# Substitutions in a nanobody designed against a DUF5961 family protein

Target, a DUF5961 family protein: MSNQEQTYLVRRSGERAGRLVQAQSIEEAAVAWLEVADAEDGELSVIVRPCDGHDEHCLVIDLGTGETRQC

Starting nanobody (numbered sequentially, like the target): QVQLAESGGGLVQPGGSLRLSCSASGGKGAILSMGWYRQAPGKQRELVASIRLVVGNKTNYADSVKGRFTISRDNVEKRVYLEMNNLKPEDTAVYYCNARRRLTDYWGQGTQVTVSS

Predicted structure:
């Protein structure tokens, strides 16, 4: 059974502008955003929110190891 | 520019094993995933296995290799391995390492795997 995709708004912490992405989860939305983002090595943090919801999820992503944590 | 270095191909008998290695170097920015594709004569290049390097390490396998092939990554270097067990003649192909950074795919030069009696 396939997971349903939905639209998320993803932005870097501290930036007002975000990008809409289609994904099946918060983590997959962050991955989809990274596909088009100009991110360099190191850590970055992003805010992910379902487009039709209110809950913001803050993730810190280590681009070297691939590990994530909540802000 | 990301540069990919492949190794580990060769000739083996059916039922045998091989381990492919690929390392990525160069370029700026995160590599989002790495993996292996293969192409046999007269066929289209197909995904064999991939592993995501950011936001977890989810893996994906072609149905034809599930249970026989394992992809893994080195945590220190941008390097992935494909352990191929119980090899069959239909696994014969040129295997290409792939790395994806943003919207760009990078490819190795290919390494021949031949499974023959």
């Amino acid at each position: 059974m396939s997971n349903q995709e939905q639209t998320y708004l993803v932005r870097r912490s501290g930036e007002r502008a975000g990008r809409l992405v289609q994904a099946q989860s918060i983590e997959e939305a962050a991955v989809a955003w990274l596909e088009v983002a100009d991110a360099e090595d190191g850590e970055l943090s992003v805010i992910v929110r379902p487009c039709d919801g209110h809950d913001e999820h803050c993730l810190v992503i280590d681009l070297g190891t691939g590990e994530t944590r909540q802000c | 520019q990301v540069q990919l270095a492949e190794s580990g191909g060769g000739l083996v008998q059916p039922g045998g094993s091989l381990r492919l290695s690929c390392s990525a170097s160069g370029g700026k920015g995160a590599i989002l995933s790495m993996g292996w594709y293969r192409q046999a004569p007269g066929k289209q290049r197909e995904l064999v296995a991939s592993i995501r390097l950011v936001v977890g390490n989810k893996t994906n396998y072609a149905d034809s290799v599930k249970g026989r092939f394992t992809i893994s990554r080195d945590n220190v270097e941008k390097r992935v391995y494909l352990e191929m067990n119980n090899l069959k003649p239909e696994d014969t192909a040129v295997y290409y390492c792939n790395a994806r950074r943003r919207l760009t795919d990078y490819w190795g030069q290919g390494t021949q795997v031949t499974v023959s009696s």

Nothing was measured in the lab; all structures and outcomes were computed predictions.

## CDR1 and the neighboring loops

Trial 1 set L32H, V55T and R102H against the starting design, the first baseline, and predicted binding favored the baseline by a wide margin. Binder L32 had packed on target L34 and E35, V55 had lain against target E27, V31, I61 and T68, and R102 had formed a salt bridge with target D38. The variant could not be placed reliably. Making two hydrophobic contacts polar while removing a charge was probably too costly.

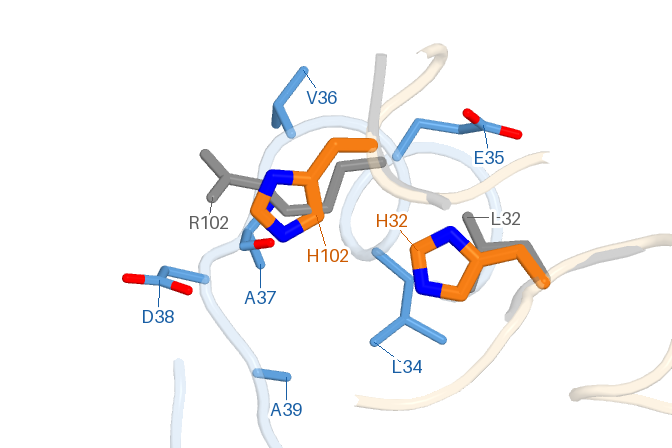
R102H and L32H laid onto the earlier pose near target L34, E35 and D38, with old side chains gray, new ones orange and target residues blue. The close-ups each come from a single predicted structure, whose polar contacts are dashed; some don't hold up in repeat predictions, and the text doesn't count them.

In trial 2, G29R, A30V and K58N were a predicted loss for binding. Binder G29 had skimmed the target's A39–D41 loop, A30 had packed on target L63, and K58 had made no lasting contact. With no dependable pose for the variant, the cause remained unclear.

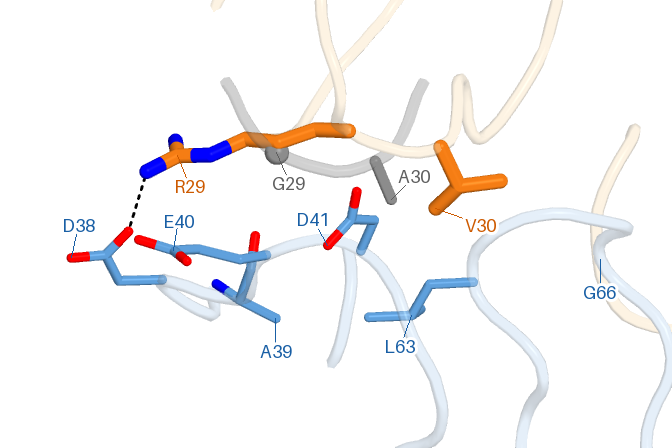
A30V and G29R near target D38–D41 and L63.

Against the target, the L32I variant of trial 3 was predicted to perform better than the baseline. Both side chains packed on L34 and E35 of the target helix, so the contacts did not explain the gain, although the branching of isoleucine may have fitted that surface more closely. L32I was carried forward.

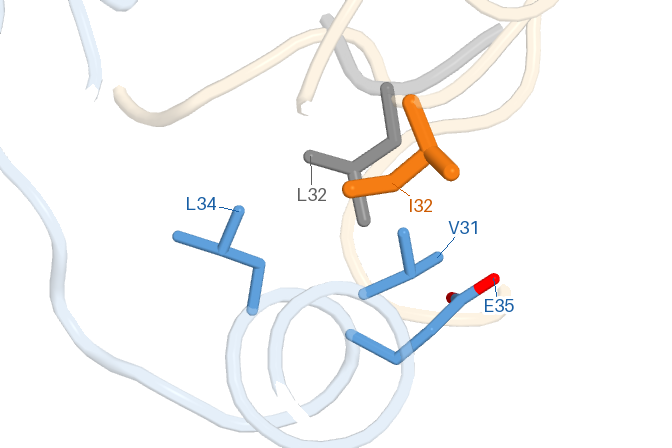
L32I beside target V31, L34 and E35.

## CDR2 and the surface around target L34

Taken on its own, V54I in trial 4 appeared to disfavor predicted binding. Valine and isoleucine both packed on target L34. The extra carbon found no new partner and may have crowded the site.

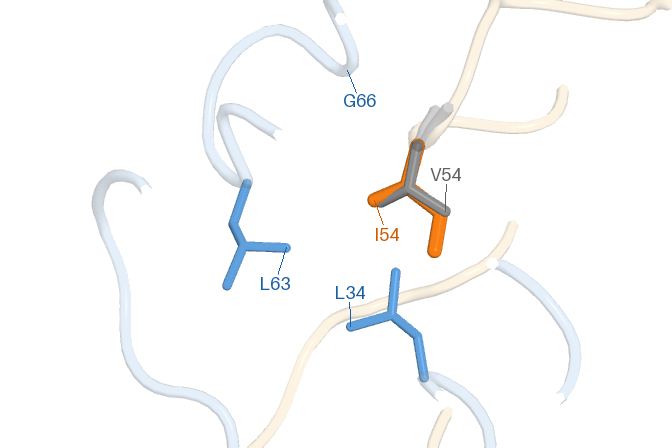
V54I near target L34, L63 and G66.

Introducing V54T, V55L and G56H in trial 5 was predicted to lower binding sharply. The binder's two valines had covered target L34, V31 and I61, while the backbones of V55 and G56 hydrogen-bonded to target G66. No reliable pose emerged. A hydroxyl at 54 or a longer side chain at 55 could have disturbed this close fit.

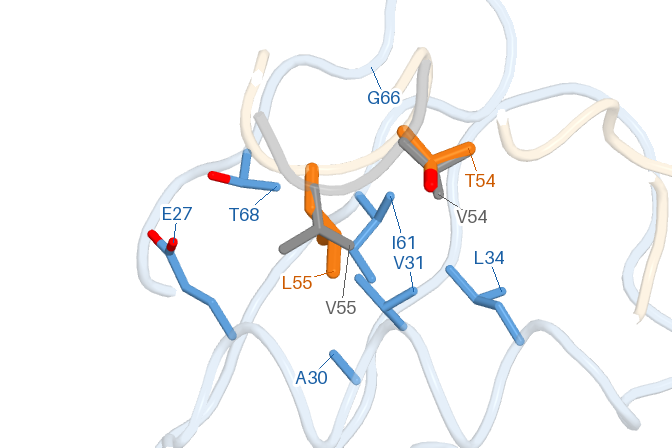
V55L and V54T laid onto the earlier pose near target V31, L34, I61 and G66.

Trial 6 compared A30F, R52M and L103R with the baseline, and the baseline held the predicted advantage. Binder F30 packed on target L34, A39 and L63, more than alanine had reached. However, M52 kept the contact with target V31 without arginine's salt bridge to E28, which binder K58 took over. R103 only grazed target E35 and V36, where leucine had packed and made a backbone hydrogen bond. Binder I32 also lost target L34, and G56 its bond to target G66. These losses apparently outweighed the new packing.

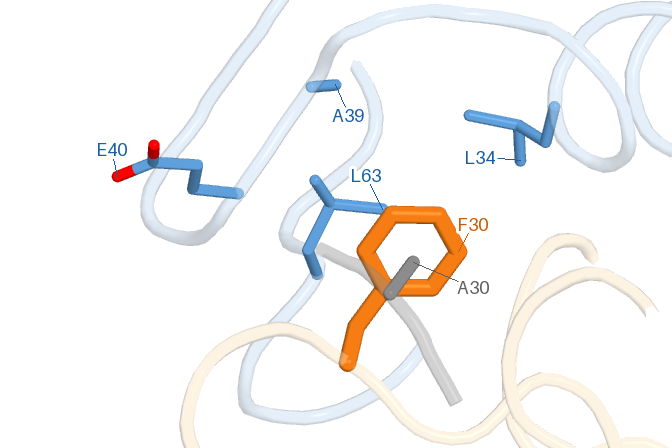
A30F near target L34, A39 and L63.

In trial 7, I32V, R52F and L53F were a large predicted loss. The substitutions shortened the side chain on target L34 and E35, removed the charge paired with target E28, and enlarged a residue whose backbone had bonded to target G66. The variant had no trustworthy pose, and their effects could not be separated.

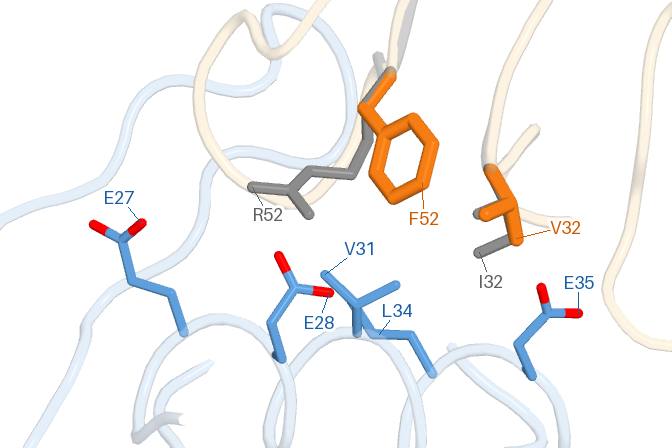
I32V and R52F laid onto the earlier pose near target E28, V31, L34 and E35.

## CDR3 and the edges of the CDR2 contact

The V54F, R100S and R102H variant of trial 8 was predicted to perform far worse than the baseline, and its position on the target was uncertain. Binder R100 and R102 had formed salt bridges with target E35 and D38. Serine and a mostly neutral histidine were unlikely to replace them, and phenylalanine may have been too bulky against target L34.

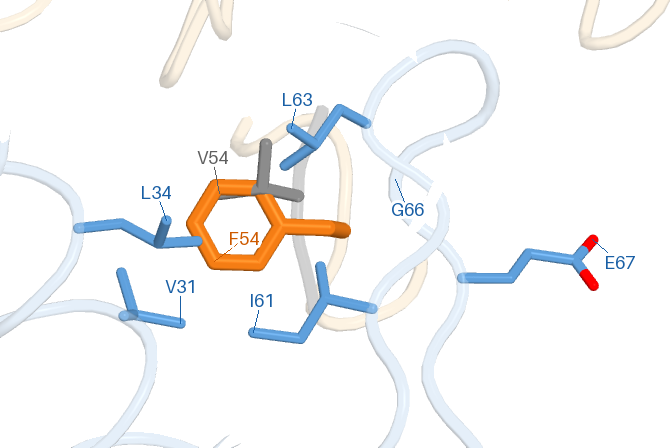
V54F near target V31, L34, I61 and L63.

Taken together, R52E, R102P and L103Y in trial 9 appeared to disfavor predicted binding strongly, again without a reliable pose. Binder E52 would have faced the like charge of target E28. Proline could not maintain the salt bridge to target D38 and may have distorted CDR3, while tyrosine replaced the leucine lying on target E35 and V36.

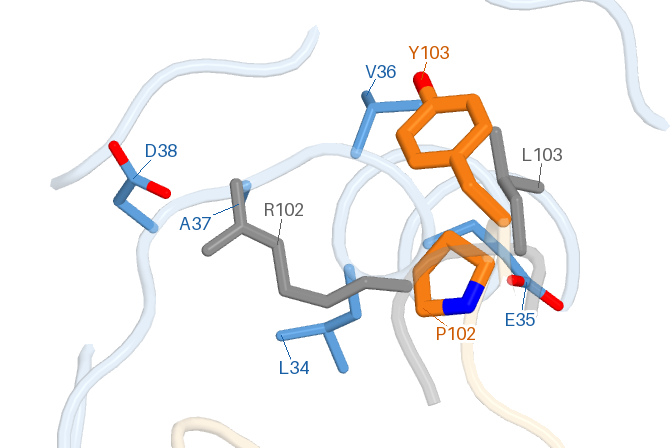
L103Y and R102P laid onto the earlier pose near target E35, V36 and D38.

Introducing G56Y in trial 10 was predicted to leave binding about unchanged. The tyrosine kept glycine's backbone bond to target G66, packed on target E27 and T68, and added a backbone hydrogen bond to T68. Binder R52 gained a salt bridge with target E27, but V55 lost its hold on target G66 and T68. The exchange seemed to balance, and the baseline was retained.

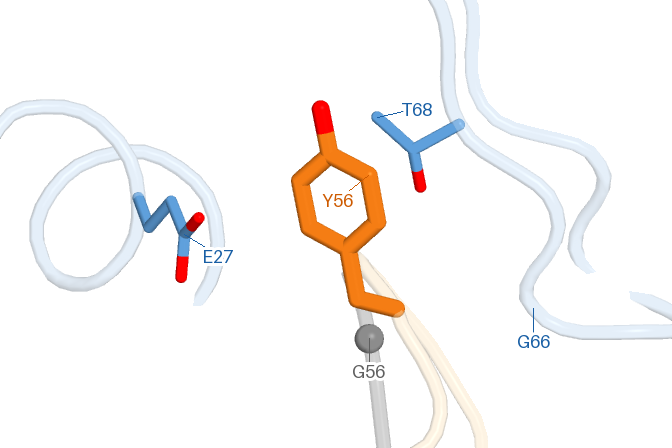
G56Y beside target E27, G66 and T68.

Trial 11 set V54F, R100L and R102Y against the baseline, with a large predicted advantage to the baseline. As in trial 8, the salt bridges to target E35 and D38 were removed, a ring replaced the valine on target L34, and no pose could be trusted. Larger, more hydrophobic replacements for the arginines did not rescue the combination.

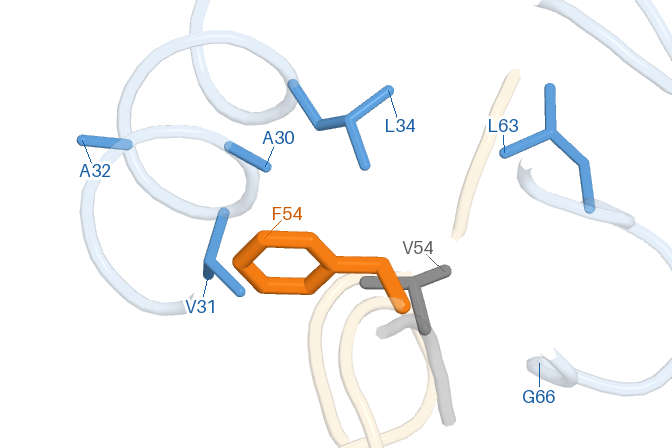
V54F laid onto the earlier pose near target V31, L34 and L63.

In trial 12, A30W, I32V and G56H were a predicted loss. Binder W30 spread over target L34, A37, A39 and L63, and H56 hydrogen-bonded to target E27 and packed on T68. Yet V32 reached only target E35, and V55 lost target T68. As in trial 6, an aromatic residue at 30 coincided with position 32 leaving target L34, a contact that extra surface elsewhere may not have replaced.

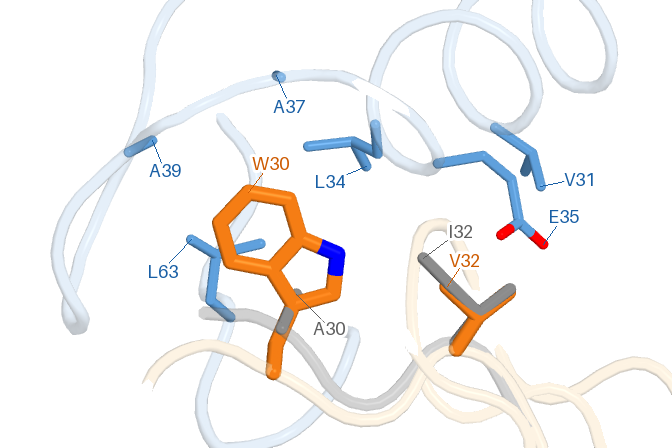
A30W and I32V near target L34, E35, A39 and L63.

The L103M variant of trial 13 was predicted to perform on par with the baseline. Methionine reproduced leucine's packing on target E35 and V36 and its backbone bond to E35, suggesting that either aliphatic side chain suited this spot. Leucine was retained.

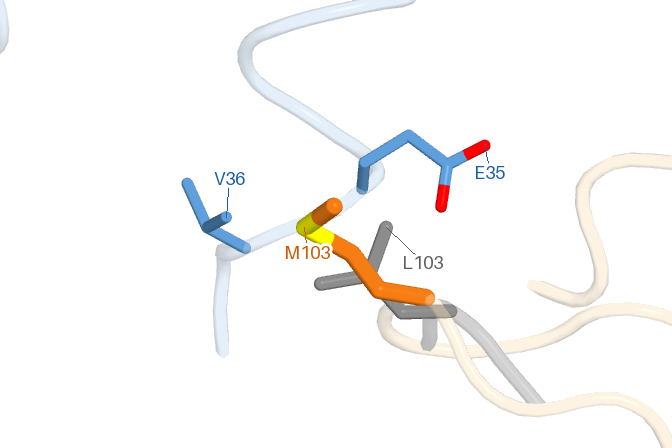
L103M beside target E35 and V36.

## The rim of the interface and the adjoining loops

Taken together, A30Y, L53F and N57T in trial 14 appeared to favor predicted binding. Where alanine had only brushed target A39 and L63, binder Y30 packed on both and on L34, and hydrogen-bonded to the backbone of target L34 and A37. F53 lost leucine's backbone bond to target G66, and T57 made no lasting contact. In the framework, N75 took over from R73 at target T65. The tyrosine, offering a hydroxyl as well as a ring, was the likeliest source of the gain, though it was not tested alone. All three substitutions were carried forward.

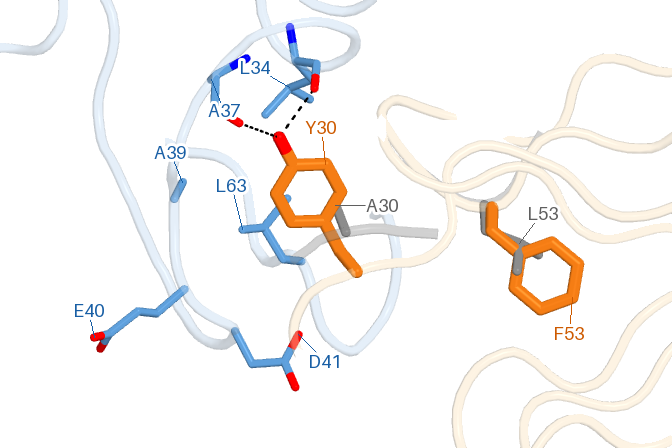
A30Y and L53F, with target L34, A37, A39 and L63.

Introducing F53L, G56Y and K58P in trial 15 was predicted to raise binding. The restored L53 touched the target only lightly, and P58 gave up lysine's faint contact with target E28. Y56 again packed on target E27 and T68 and made backbone bonds to G66 and T68. Binder V55 traded target G66 and T68 for target A30, R73 regained its bond to target T65, and R52 lost its salt bridge with target E28. Since G56Y alone had been neutral, the gain may have depended on the surrounding changes, perhaps a loop stiffened by proline. This variant became the baseline.

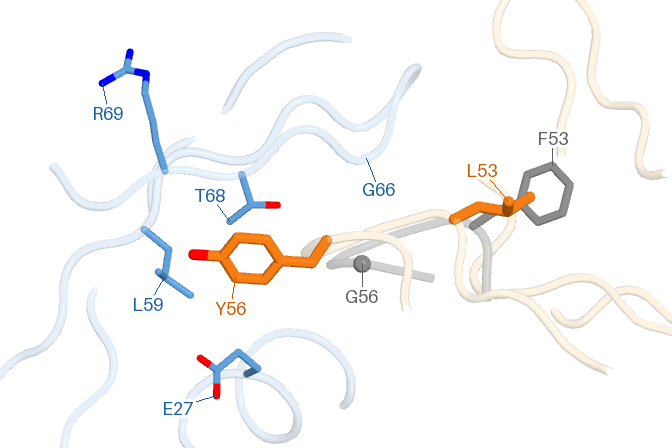
G56Y and F53L, with target E27, G66 and T68.

Trial 16 compared V54I with this baseline, and the predicted advantage went to the baseline. Both residues packed on target L34 and L63, but binder Y56 lost its backbone bond to target G66 as V55 gained one to target T68. Together with trial 4, this suggested that even one extra carbon fitted poorly.

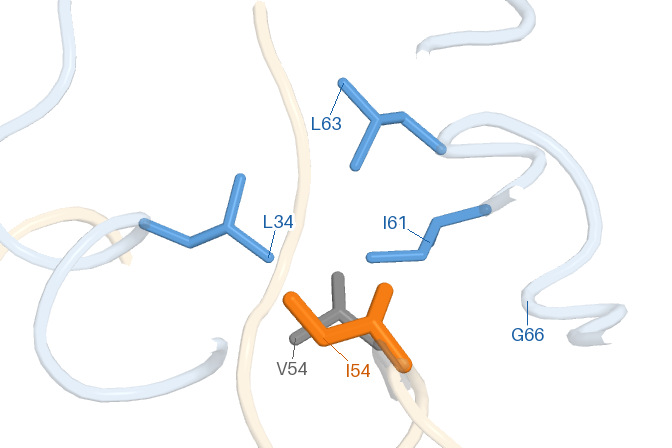
V54I near target L34, I61, L63 and G66.

In trial 17, L53H, R100Q and R102I were a large predicted loss, with no dependable pose. Binder L53 had made little contact, whereas R100 had paired with target E35, and R102 with target D38 and the backbone of A37. Removing both positive charges was the more plausible cause.

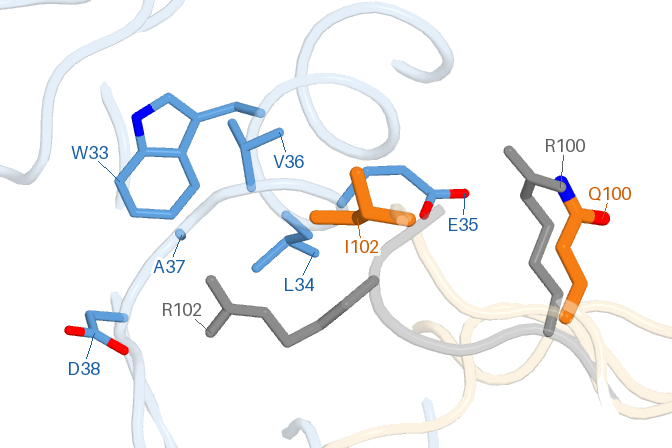
R102I and R100Q laid onto the earlier pose near target E35, A37 and D38.

## What the predictions favored at this target

The best design came from trial 15 and carried A30Y, L32I, G56Y, N57T and K58P. Its interface was modelled with confidence, and its predicted binding was far better than that of the starting nanobody.

Final design: QVQLAESGGGLVQPGGSLRLSCSASGGKGYIISMGWYRQAPGKQRELVASIRLVVYTPTNYADSVKGRFTISRDNVEKRVYLEMNNLKPEDTAVYYCNARRRLTDYWGQGTQVTVSS

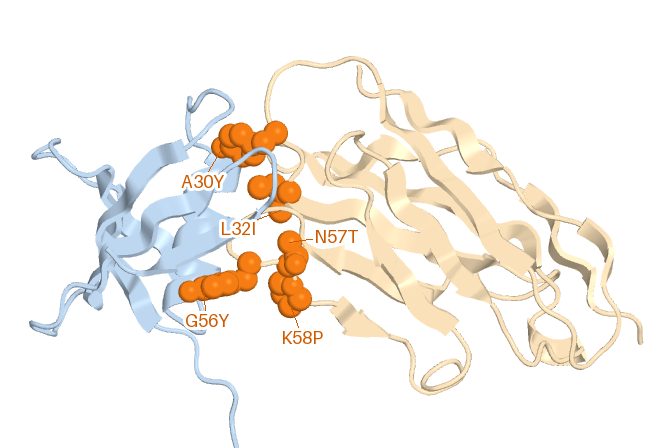
The final complex, with the target pale blue, the binder pale orange and side chains that differ from the start as orange spheres.

The predictions favored closely fitted aliphatic side chains on the hydrophobic surface formed by target V31, L34, I61 and L63. Isoleucine beat leucine at binder position 32, valine twice beat isoleucine at 54, and V55 was replaced only in combinations that fared badly. At the rim, the best design used tyrosine at 30 to combine packing with a hydrogen bond to the target backbone. Tyrosine at 56, neutral on its own, covered target E27 and T68 while keeping the backbone pairing with G66.

In CDR3, the predictions favored arginines at 100 and 102 opposite target E35 and D38, and leucine or methionine at 103 against target V36. Every variant lacking R102 fared far worse, although each carried other substitutions too. Binder R52 remained on target V31, but its salt bridge was dispensable. The changes to avoid, on this computed evidence, were added bulk at 54, polar replacements in the hydrophobic center, loss of the contact between binder position 32 and target L34, and removal of positive charge facing the target's acidic edge.